# Shaping a nanobody against a DUF5615 protein

The starting design is a nanobody that rests against a strand and the neighbouring loops of its target, a DUF5615 domain-containing protein from Halobacteriales. All three of its binding loops (the CDRs) take part, along with some of its framework. Every structure and binding effect described here is computed, and none has been measured.

Target sequence: MKLLCDEHVPPAVANALRGEGIDAASLSEELGSGTKDTDLLDYAAKREYIILTNDTDFVGETGHAGILYYDDQQVSPRELAGAIRNVDDRLPDEELVDRTLFVPDGWV

Starting nanobody: QVQLQESGGGLVQPGGSLRLSCAASGSTFSILYMGWYRQPPGKQREWVATILSSGTTIYADSVKGRFAISRDNAKNTVYLQMNDLKPEDTAVYYCNANDGSSESWGQGTQVTVSS

Modelled complex:
């Protein structure tokens, strides 16, 4: 699983994901701030990145390798990273194409 | 395998209300979350609302404050209360359930908002 973390994803979450063995990239480090949602979707799709985001504008979008949505109320980086680890363990990446999954609820 | 059956669609005037129901049957104990999507005429299906196993509700911006998703666990049924309906809410509404392995979809129910 290759994750692209939206600019709003806390660094602690990205670090926890890497601690779980997940390849996590930060959008702000890759493209800089102010990237349009459509450009993020296109960038991620071309590189087969699954997008980690708290922005409801991504929910239900198509033309991507997968979207993992988390609510800002889910503030534990280790719980979120553990849930995403469970997604990766249960589902092959091709099953995430064009899907939005809601984490961490139900995945812990 | 989960089966979903939507109901409650119909024709309503702008500013009116409808309540959609989605009854789940089959392996319902495995459902992680349920939600509603809609497909407007000539457009792609778009997300409307989701209710998580925790009871947390999440809405698309276009319906926030007008629509309310709820669940009756005793009936394995999810509802979408739609208030202050607008012509742009006209769509086929689909119920969706996720069990961690796959998604299940209902056949859809038509909602038409027209004066």
């Amino acid at each position: 699983m290759k994750l692209l973390c939206d600019e709003h994803v806390p660094p602690a979450v990205a670090n926890a994901l890497r601690g779980e063995g997940i390849d996590a990239a930060s959008l702000s480090e890759e493209l800089g701030s102010g990237t349009k949602d459509t450009d993020l979707l296109d960038y991620a799709a071309k590189r087969e990145y699954i997008i980690l985001t708290n922005d409801t504008d991504f929910v239900g979008e198509t033309g991507h390798a997968g979207i993992l949505y988390y609510d800002d109320q889910q503030v534990s980086p280790r719980e979120l990273a553990g849930a995403i680890r469970n997604v990766d363990d249960r589902l092959p990446d091709e099953e995430l194409v064009d899907r939005t999954l809601f984490v961490p609820d139900g995945w812990v | 395998q989960v089966q979903l059956q939507e109901s409650g669609g119909g024709l309503v005037q702008p500013g009116g209300s409808l309540r959609l129901s989605c009854a789940a049957s089959g392996s319902t104990f495995s459902i992680l979350y349920m939600g509603w999507y809609r497909q407007p005429p000539g457009k792609q299906r778009e997300w409307v609302a989701t209710i998580l196993s925790s009871g947390t509700t999440i809405y698309a911006d276009s319906v926030k404050g007008r629509f309310a998703i709820s669940r009756d666990n005793a009936k394995n049924t999810v509802y979408l209360q739609m208030n202050d309906l607008k012509p742009e809410d006209t769509a086929v509404y689909y119920c969706n359930a996720n069990d961690g392995s796959s998604e299940s979809w209902g056949q859809g129910t038509q909602v038409t908002v027209s004066s």

Residues are numbered sequentially along each chain, without an antibody numbering scheme. The nanobody's Tyr33, Trp47, Thr50, Leu52 and Ile58 gather around the target's Phe102. Its Leu32 lies against the target's Gly106 and Trp107, while Ser53 and Ser54 hydrogen-bond to the target's Asp105. In CDR3, Glu103 forms a salt bridge with the target's Arg99.

Each candidate changes only the nanobody and is compared with the parent sequence, the best design up to that point.

## CDR3 and the loops beside it

What happens with aspartate in place of Asn98 and arginine in place of Ser102? Both CDR3 residues graze the target's Arg99, and Asn98 also brushes its Leu101. The result is a predicted gain, and this candidate becomes the parent sequence. Asp98 forms a salt bridge with the target's Arg99, while Arg102 stays peripheral and the nanobody's Tyr33 loses a hydrogen bond to the target backbone. The new charge pair is the likeliest reason, though the changes are not tested separately.

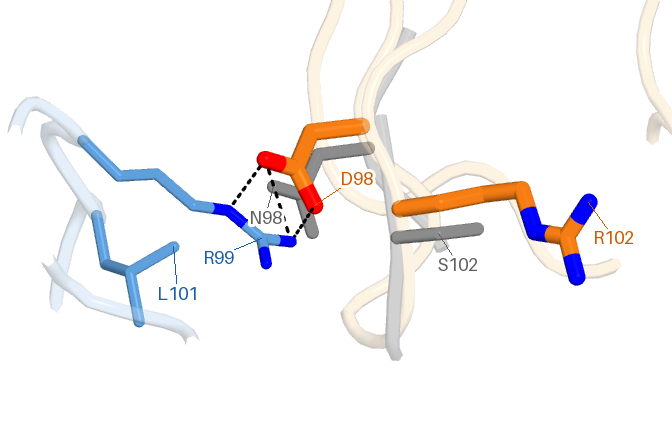
Aspartate in place of Asn98 and arginine in place of Ser102 near the target's Arg99 and Leu101, with old side chains gray, new ones orange and target residues blue. The close-ups each come from a single predicted structure, whose polar contacts are dashed; the description keeps to bonds found in a majority of the models.

How about glycine in place of Ser54, phenylalanine in place of Tyr59 and lysine in place of Arg102? Ser54 hydrogen-bonds to the target's Asp105, and the other two skim its Thr56 and Arg99, respectively. Predicted binding is essentially unchanged, so the parent stays. Gly54 has no lasting contact and the others remain marginal, suggesting that the serine's hydrogen bond is dispensable.

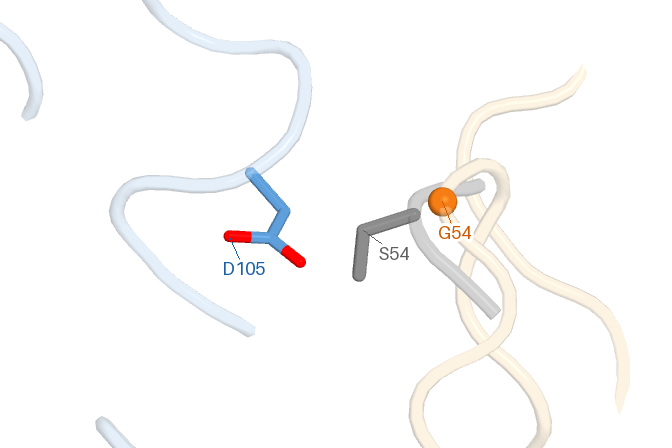
Glycine in place of Ser54, beside the target's Asp105.

What comes of glutamate in place of Tyr33 and serine in place of Gly100? Tyr33, in CDR1, presses against the target's Leu101 and Phe102. Gly100, in CDR3, lightly touches the target's Arg90, Leu91, Arg99 and Trp107. This pair is expected to hurt badly, and no reliable bound structure emerges. Putting a charge against hydrophobic side chains is plausibly costly, but the serine may contribute too.

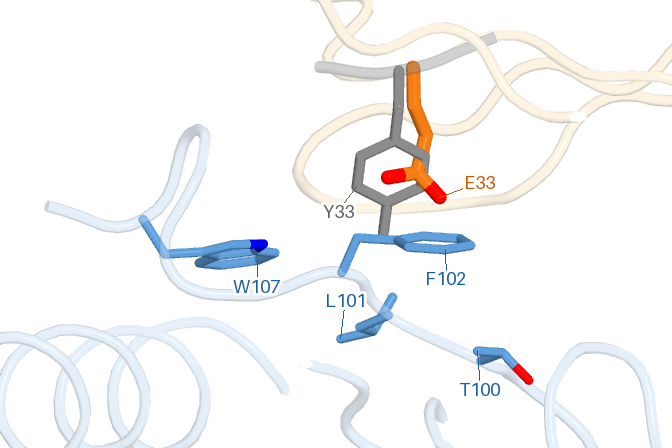
Glutamate in place of Tyr33, near the target's Leu101, Phe102 and Trp107.

What about aspartate in place of that same Gly100, with lysine in place of Ser101, whose backbone hydrogen-bonds to the target's Arg99? The candidate is predicted to bind more weakly. Asp100 leans on the target's Trp107, and Lys101 loses the backbone bond, outcomes that new contacts from the nanobody's Tyr33 and Tyr37 apparently cannot offset. A lysine may be unwelcome so near the target's arginines.

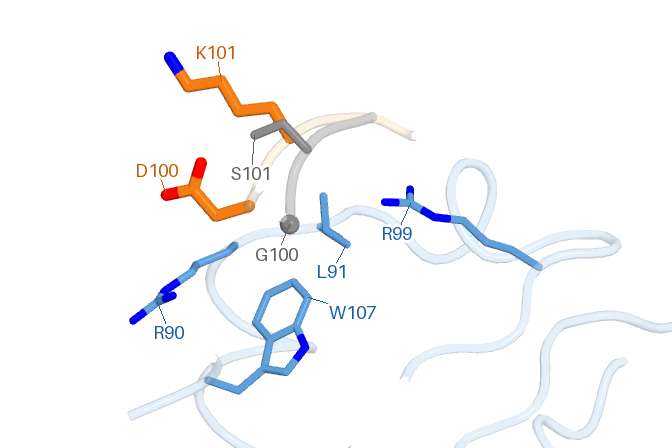
Aspartate in place of Gly100 and lysine in place of Ser101, with the target's Arg90, Leu91, Arg99 and Trp107.

How does the nanobody fare with lysine in place of Thr56, aspartate in place of Ser101 and glutamine in place of Glu103? Thr56, in CDR2, grazes the target's Asp71 and Asp105. Ser101 makes its backbone bond to the target's Arg99, and Glu103 rests against that arginine. The predicted effect is positive, and all three changes are carried forward.

Lys56 forms a salt bridge with the target's Asp105, and Asp101 forms one with its Arg90 while keeping the backbone bond. Gln103 stays against the target's Arg99, and framework Tyr37 now meets the target's Gly60. Matching charges on both flanks probably helps, although no single change can take the credit.

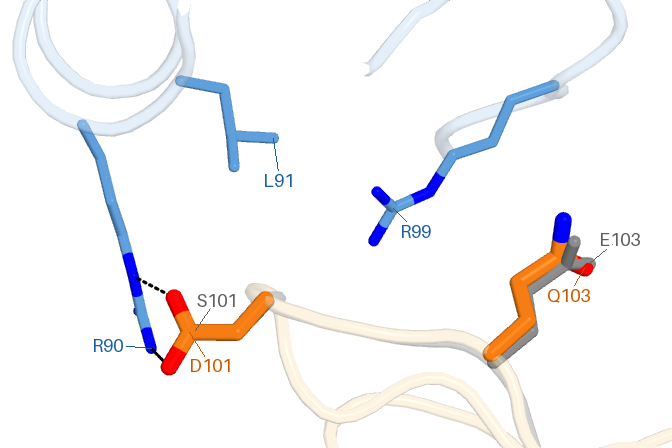
Aspartate in place of Ser101 and glutamine in place of Glu103, near the target's Arg90, Leu91 and Arg99.

## Around the target's Phe102 and Asp71

What does phenylalanine in place of Tyr33 do on its own? The tyrosine ring sits against the target's Leu101 and Phe102. This change is expected to help, and it joins the parent sequence. Phe33 touches the same residues, so the difference presumably lies in the missing hydroxyl: a polar group is costly to bury unless its hydrogen bonds repay the loss of water.

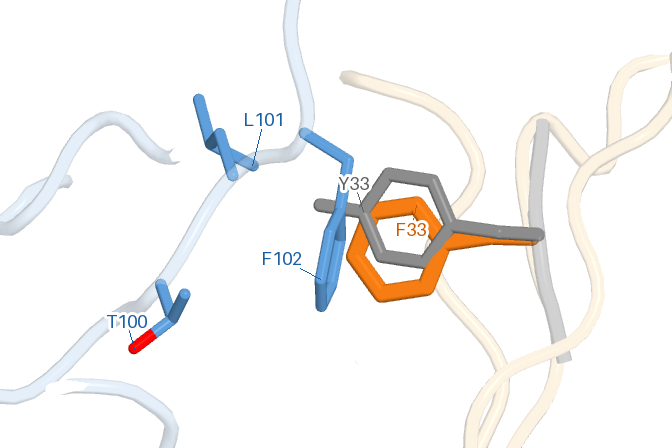
Phenylalanine in place of Tyr33, with the target's Thr100, Leu101 and Phe102.

What follows from arginine in place of Ile58, alanine in place of Gly100 and serine in place of Asp101? Ile58 nestles against the target's Tyr69, Asp71 and Phe102. Gly100 lies near the target's Trp107, and Asp101 pairs with its Arg90. The predicted loss is large, and the complex cannot be modelled with confidence. Arginine may fit the aromatic patch poorly, or alanine may disturb CDR3.

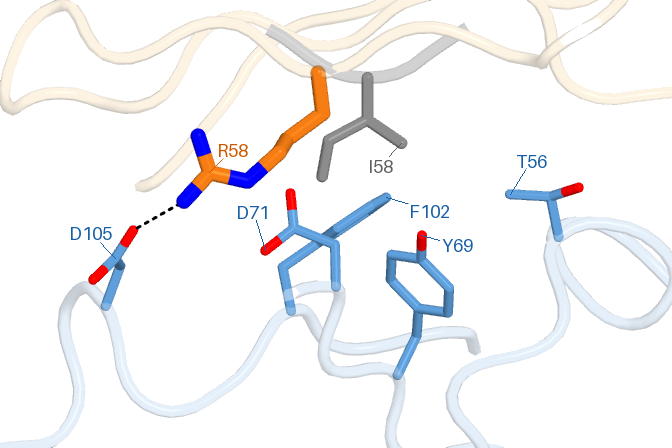
Arginine in place of Ile58, near the target's Tyr69, Asp71 and Phe102.

What about tyrosine in place of Phe33 and valine in place of Lys56? Phe33 covers the target's Leu101 and Phe102, and in the current parent Lys56 makes its salt bridge with the target's Asp71. The predicted effect is negative. Tyr33 keeps the packing and hydrogen-bonds to the backbone of the target's Thr100, while Val56 only brushes the target's Asp105. The returning hydroxyl and the missing charge pair could both be responsible.

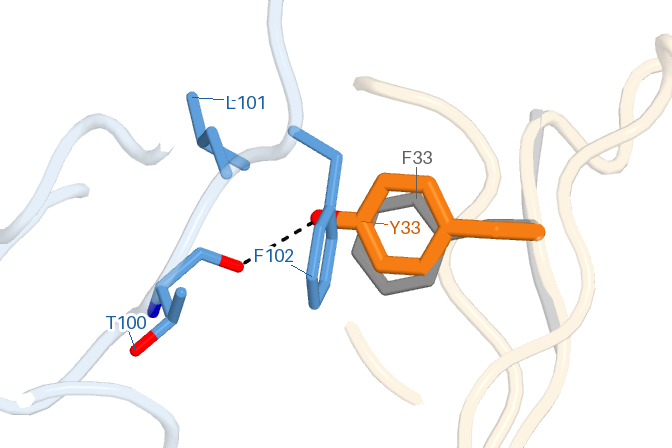
Tyrosine in place of Phe33, with the target's Thr100, Leu101 and Phe102.

How does arginine in place of Lys56, the partner of the target's Asp71, compare? The predicted effect is neutral, and the lysine is retained. Arg56 bridges to both Asp71 and Asp105 on the target. Either positive side chain seems to serve here, and the extra pairing brings no evident benefit.

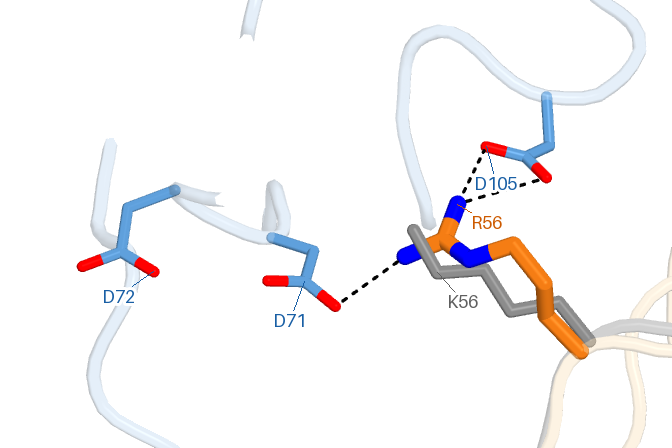
Arginine in place of Lys56, among the target's Asp71, Asp72 and Asp105.

## Along the target's Arg99 and Arg90

What is the effect of glutamate in place of Asp98, which forms a salt bridge with the target's Arg99? It is expected to hurt. Glu98 keeps the bridge and adds packing against the target's Leu101, so the contacts alone do not explain the loss. The shorter aspartate may simply hold its charge in position with less strain.

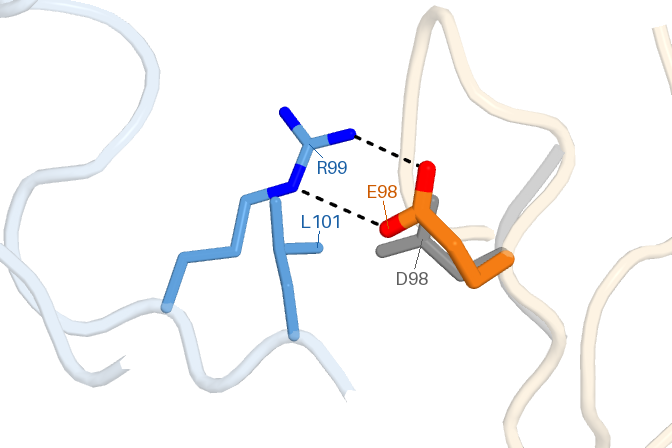
Glutamate in place of Asp98, beside the target's Arg99 and Leu101.

What happens with phenylalanine in place of Ile58 and glycine in place of Asp101? Ile58 meets the target's Tyr69, Asp71 and Phe102, while Asp101 engages its Arg90 and Arg99. This candidate is predicted to bind more weakly. Phe58 keeps the same neighbours, and Gly101 retains the backbone bond but gives up the salt bridge. A bulkier ring or a floppier loop could account for it.

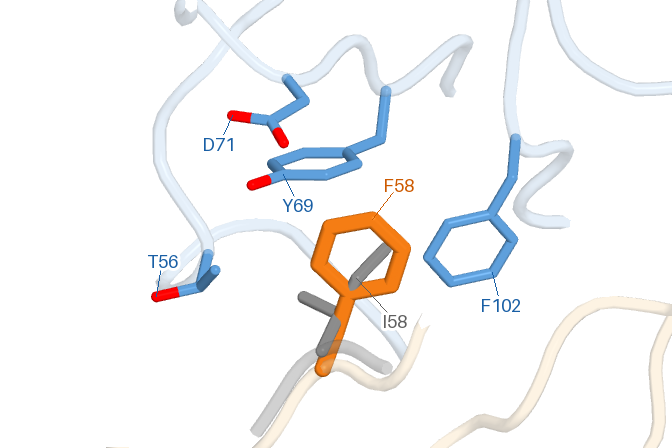
Phenylalanine in place of Ile58, near the target's Tyr69, Asp71 and Phe102.

And serine in place of both Asp98 and Gly100, with glutamate in place of Asp101? The aspartates pair with the target's Arg99 and Arg90, and the glycine lies lightly against both arginines. The outcome is a steep predicted loss. Ser98 offers only a hydrogen bond, Ser100 leans on the target's Trp107, and Glu101 makes neither the salt bridge nor the backbone bond. The nanobody's Asp99 also loses its backbone bond to the target's Arg90, suggesting that the whole loop sits differently.

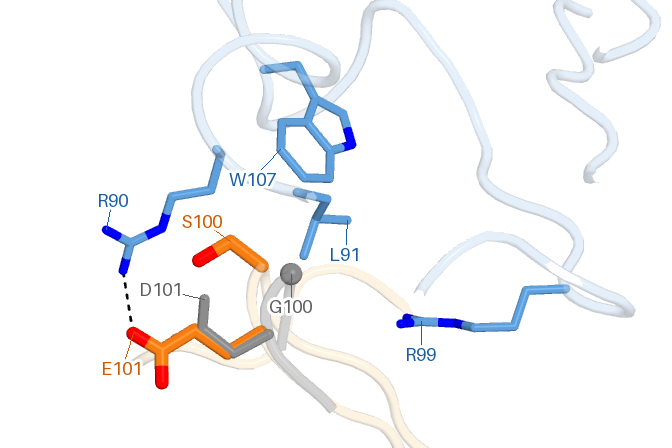
Serine in place of Gly100 and glutamate in place of Asp101, with the target's Arg90, Leu91, Arg99 and Trp107.

What about valine in place of Leu32, histidine in place of Ser54 and arginine in place of Asp98? On the target, the old residues contact Gly106 and Trp107, Asp105, and Arg99, respectively. The predicted effect is strongly negative, with no trustworthy binding arrangement. Setting arginine opposite arginine is an obvious suspect, though the shorter valine could also cost packing.

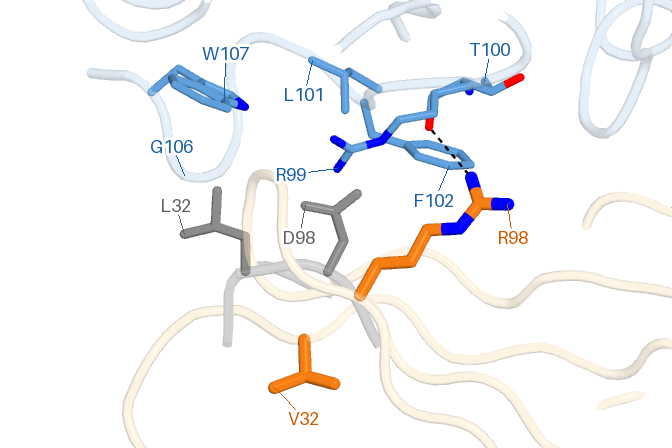
Valine in place of Leu32 and arginine in place of Asp98, near the target's Arg99, Gly106 and Trp107.

What results from histidine in place of Lys56, glutamate in place of Asp99 and tryptophan in place of Gln103? Lys56 pairs with the target's Asp71, the Asp99 backbone bonds to its Arg90, and Gln103 rests on its Arg99. Together they are expected to hurt considerably.

His56 trades the salt bridge for a hydrogen bond, Glu99 loses steady contact, and Trp103 stays against the target's Arg99. The nanobody's Gly100 gains a backbone bond to that arginine, but its Asp101 loses its bonds to both target arginines. CDR3 has probably shifted.

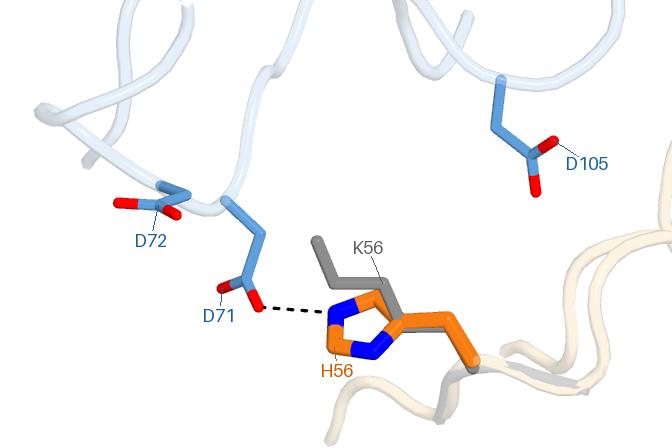
Histidine in place of Lys56, among the target's Asp71, Asp72 and Asp105.

What does tryptophan in place of Asp101 do, given that the aspartate pairs with the target's Arg90 and bonds through its backbone to the target's Arg99? Predicted binding holds about level, and the parent is kept. Trp101 preserves that backbone bond and lies against the target's Arg90, although the nanobody's Asp99 loses its own bond there. Aromatic rings pack well on arginine, which may make up for the missing salt bridge.

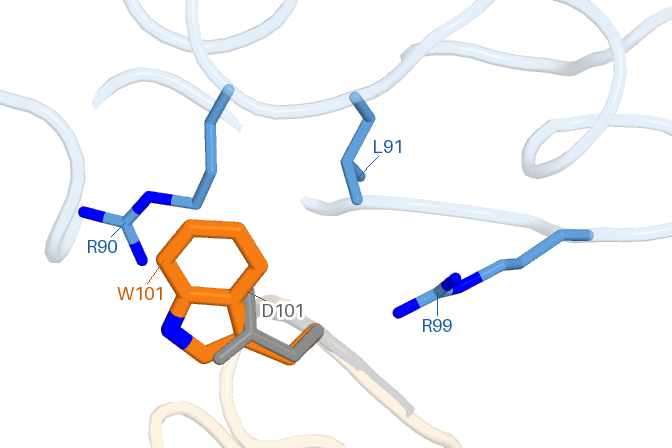
Tryptophan in place of Asp101, near the target's Arg90, Leu91 and Arg99.

## The target's Trp107 and neighbouring strand

How do methionine in place of Leu32, asparagine in place of Gly100 and tyrosine in place of Arg102 fare? Leu32 lies on the target's Gly106 and Trp107, Gly100 brushes that tryptophan, and Arg102 grazes the target's Arg99. The candidate is predicted to bind much more weakly. Asn100 hydrogen-bonds to the target's Gly106 and Trp107, while Tyr102 stays peripheral. However, Met32 no longer packs on the tryptophan, and the nanobody's Asp99 loses its bond to the target's Arg90. The new bonds seem to come at the expense of the existing fit.

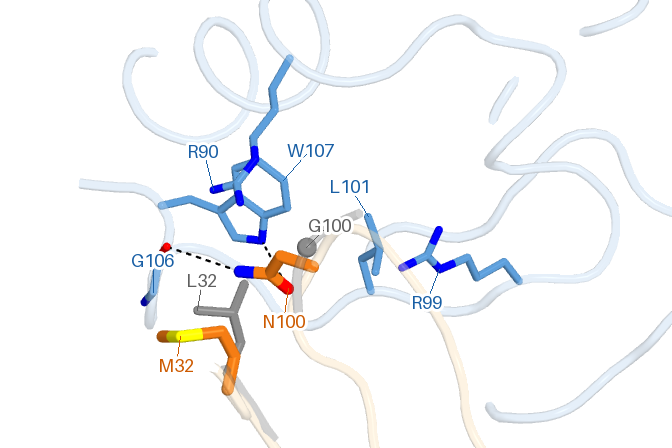
Methionine in place of Leu32 and asparagine in place of Gly100, near the target's Arg90, Gly106 and Trp107.

What about tyrosine in place of Leu32, proline in place of Gly100 and asparagine in place of Asp101? The first two adjoin the target's Trp107, and the third pairs with its Arg90. The predicted loss is severe, and no dependable complex is found. Proline restricts the backbone where glycine allows unusual angles, and tyrosine may crowd the leucine's space.

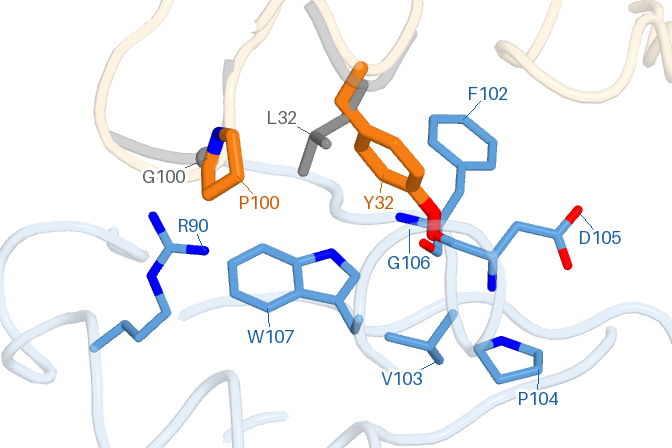
Tyrosine in place of Leu32 and proline in place of Gly100, near the target's Arg90, Gly106 and Trp107.

What comes of tyrosine in place of Phe33, serine in place of Asp101 and alanine in place of Arg102? Phe33 covers the target's Leu101 and Phe102, Asp101 pairs with its Arg90, and Arg102 skims its Arg99. The combination is expected to hurt. Tyr33 packs only on the target's Phe102, Ser101 keeps just the backbone bond, and Ala102 remains marginal. This fits the earlier preference for phenylalanine, and the lost salt bridge may add to it.

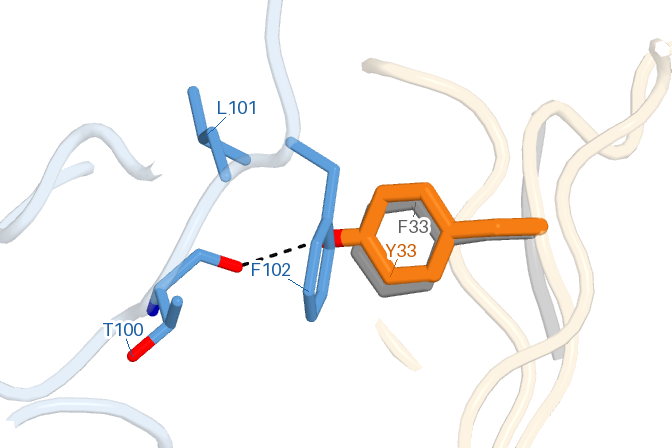
Tyrosine in place of Phe33, with the target's Thr100, Leu101 and Phe102.

How about isoleucine in place of Leu52, serine in place of Asp101 and leucine in place of Gln103? Leu52 sits against the target's Phe102 and Asp105, while the other two engage its Arg90 and Arg99. This is a predicted loss. Ile52 and Leu103 keep their neighbours, and the nanobody's Gly100 gains a backbone bond to the target's Arg90. Ser101, however, offers that arginine neither a charge nor a ring, which may be the cost.

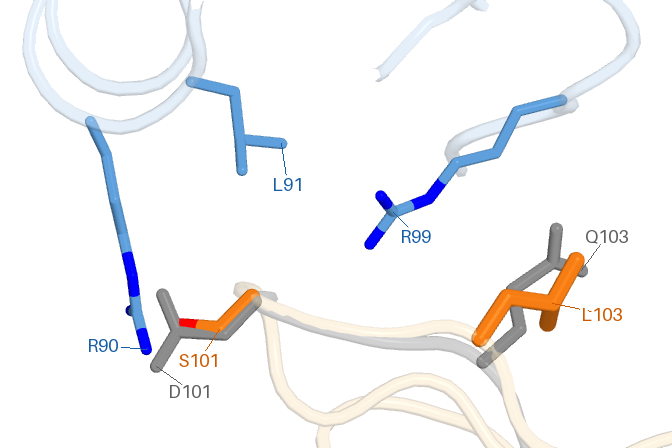
Serine in place of Asp101 and leucine in place of Gln103, near the target's Arg90, Leu91 and Arg99.

## What this target wants

The best design carries Phe33, Lys56, Asp98, Asp101, Arg102 and Gln103. Its interface is modelled with confidence, and it is predicted to bind far more tightly than the starting nanobody.

Final nanobody: QVQLQESGGGLVQPGGSLRLSCAASGSTFSILFMGWYRQPPGKQREWVATILSSGKTIYADSVKGRFAISRDNAKNTVYLQMNDLKPEDTAVYYCNADDGDRQSWGQGTQVTVSS

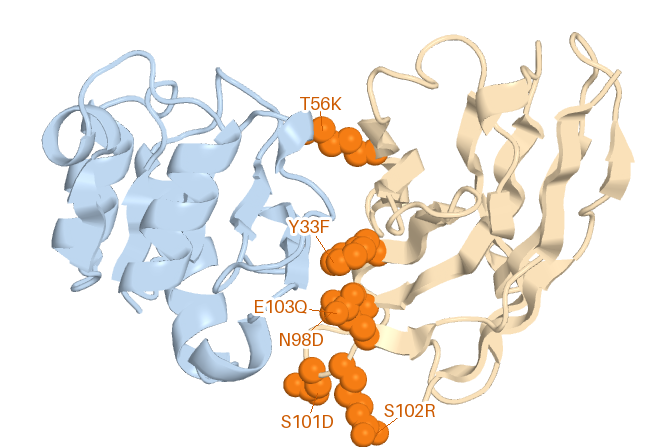
The final complex, with the target pale blue, the nanobody pale orange and side chains that differ from the start as orange spheres.

The predictions favor a hydrophobic centre with matched charges on either side. Around the target's Leu101 and Phe102, the nanobody supplies Phe33, Thr50, Leu52 and Ile58, and phenylalanine is preferred to tyrosine at position 33. Facing the target's Asp71 and Asp105, position 56 does equally well with lysine or arginine.

In CDR3, the predictions favor aspartate at position 98 opposite the target's Arg99, where even glutamate falls short. Position 101 accepts aspartate or tryptophan against the target's Arg90, in both cases keeping its backbone bond to the target's Arg99. Positions 54, 59 and 102 appear more forgiving.

The nanobody's Gly100 and Leu32, beside the target's Trp107, look best left alone: every candidate replacing either has a predicted loss, though always with other changes present. The predictions also argue against charges in the hydrophobic centre, positive side chains at positions 98 and 101, and new contacts that displace CDR3's backbone bonds to the target's arginines.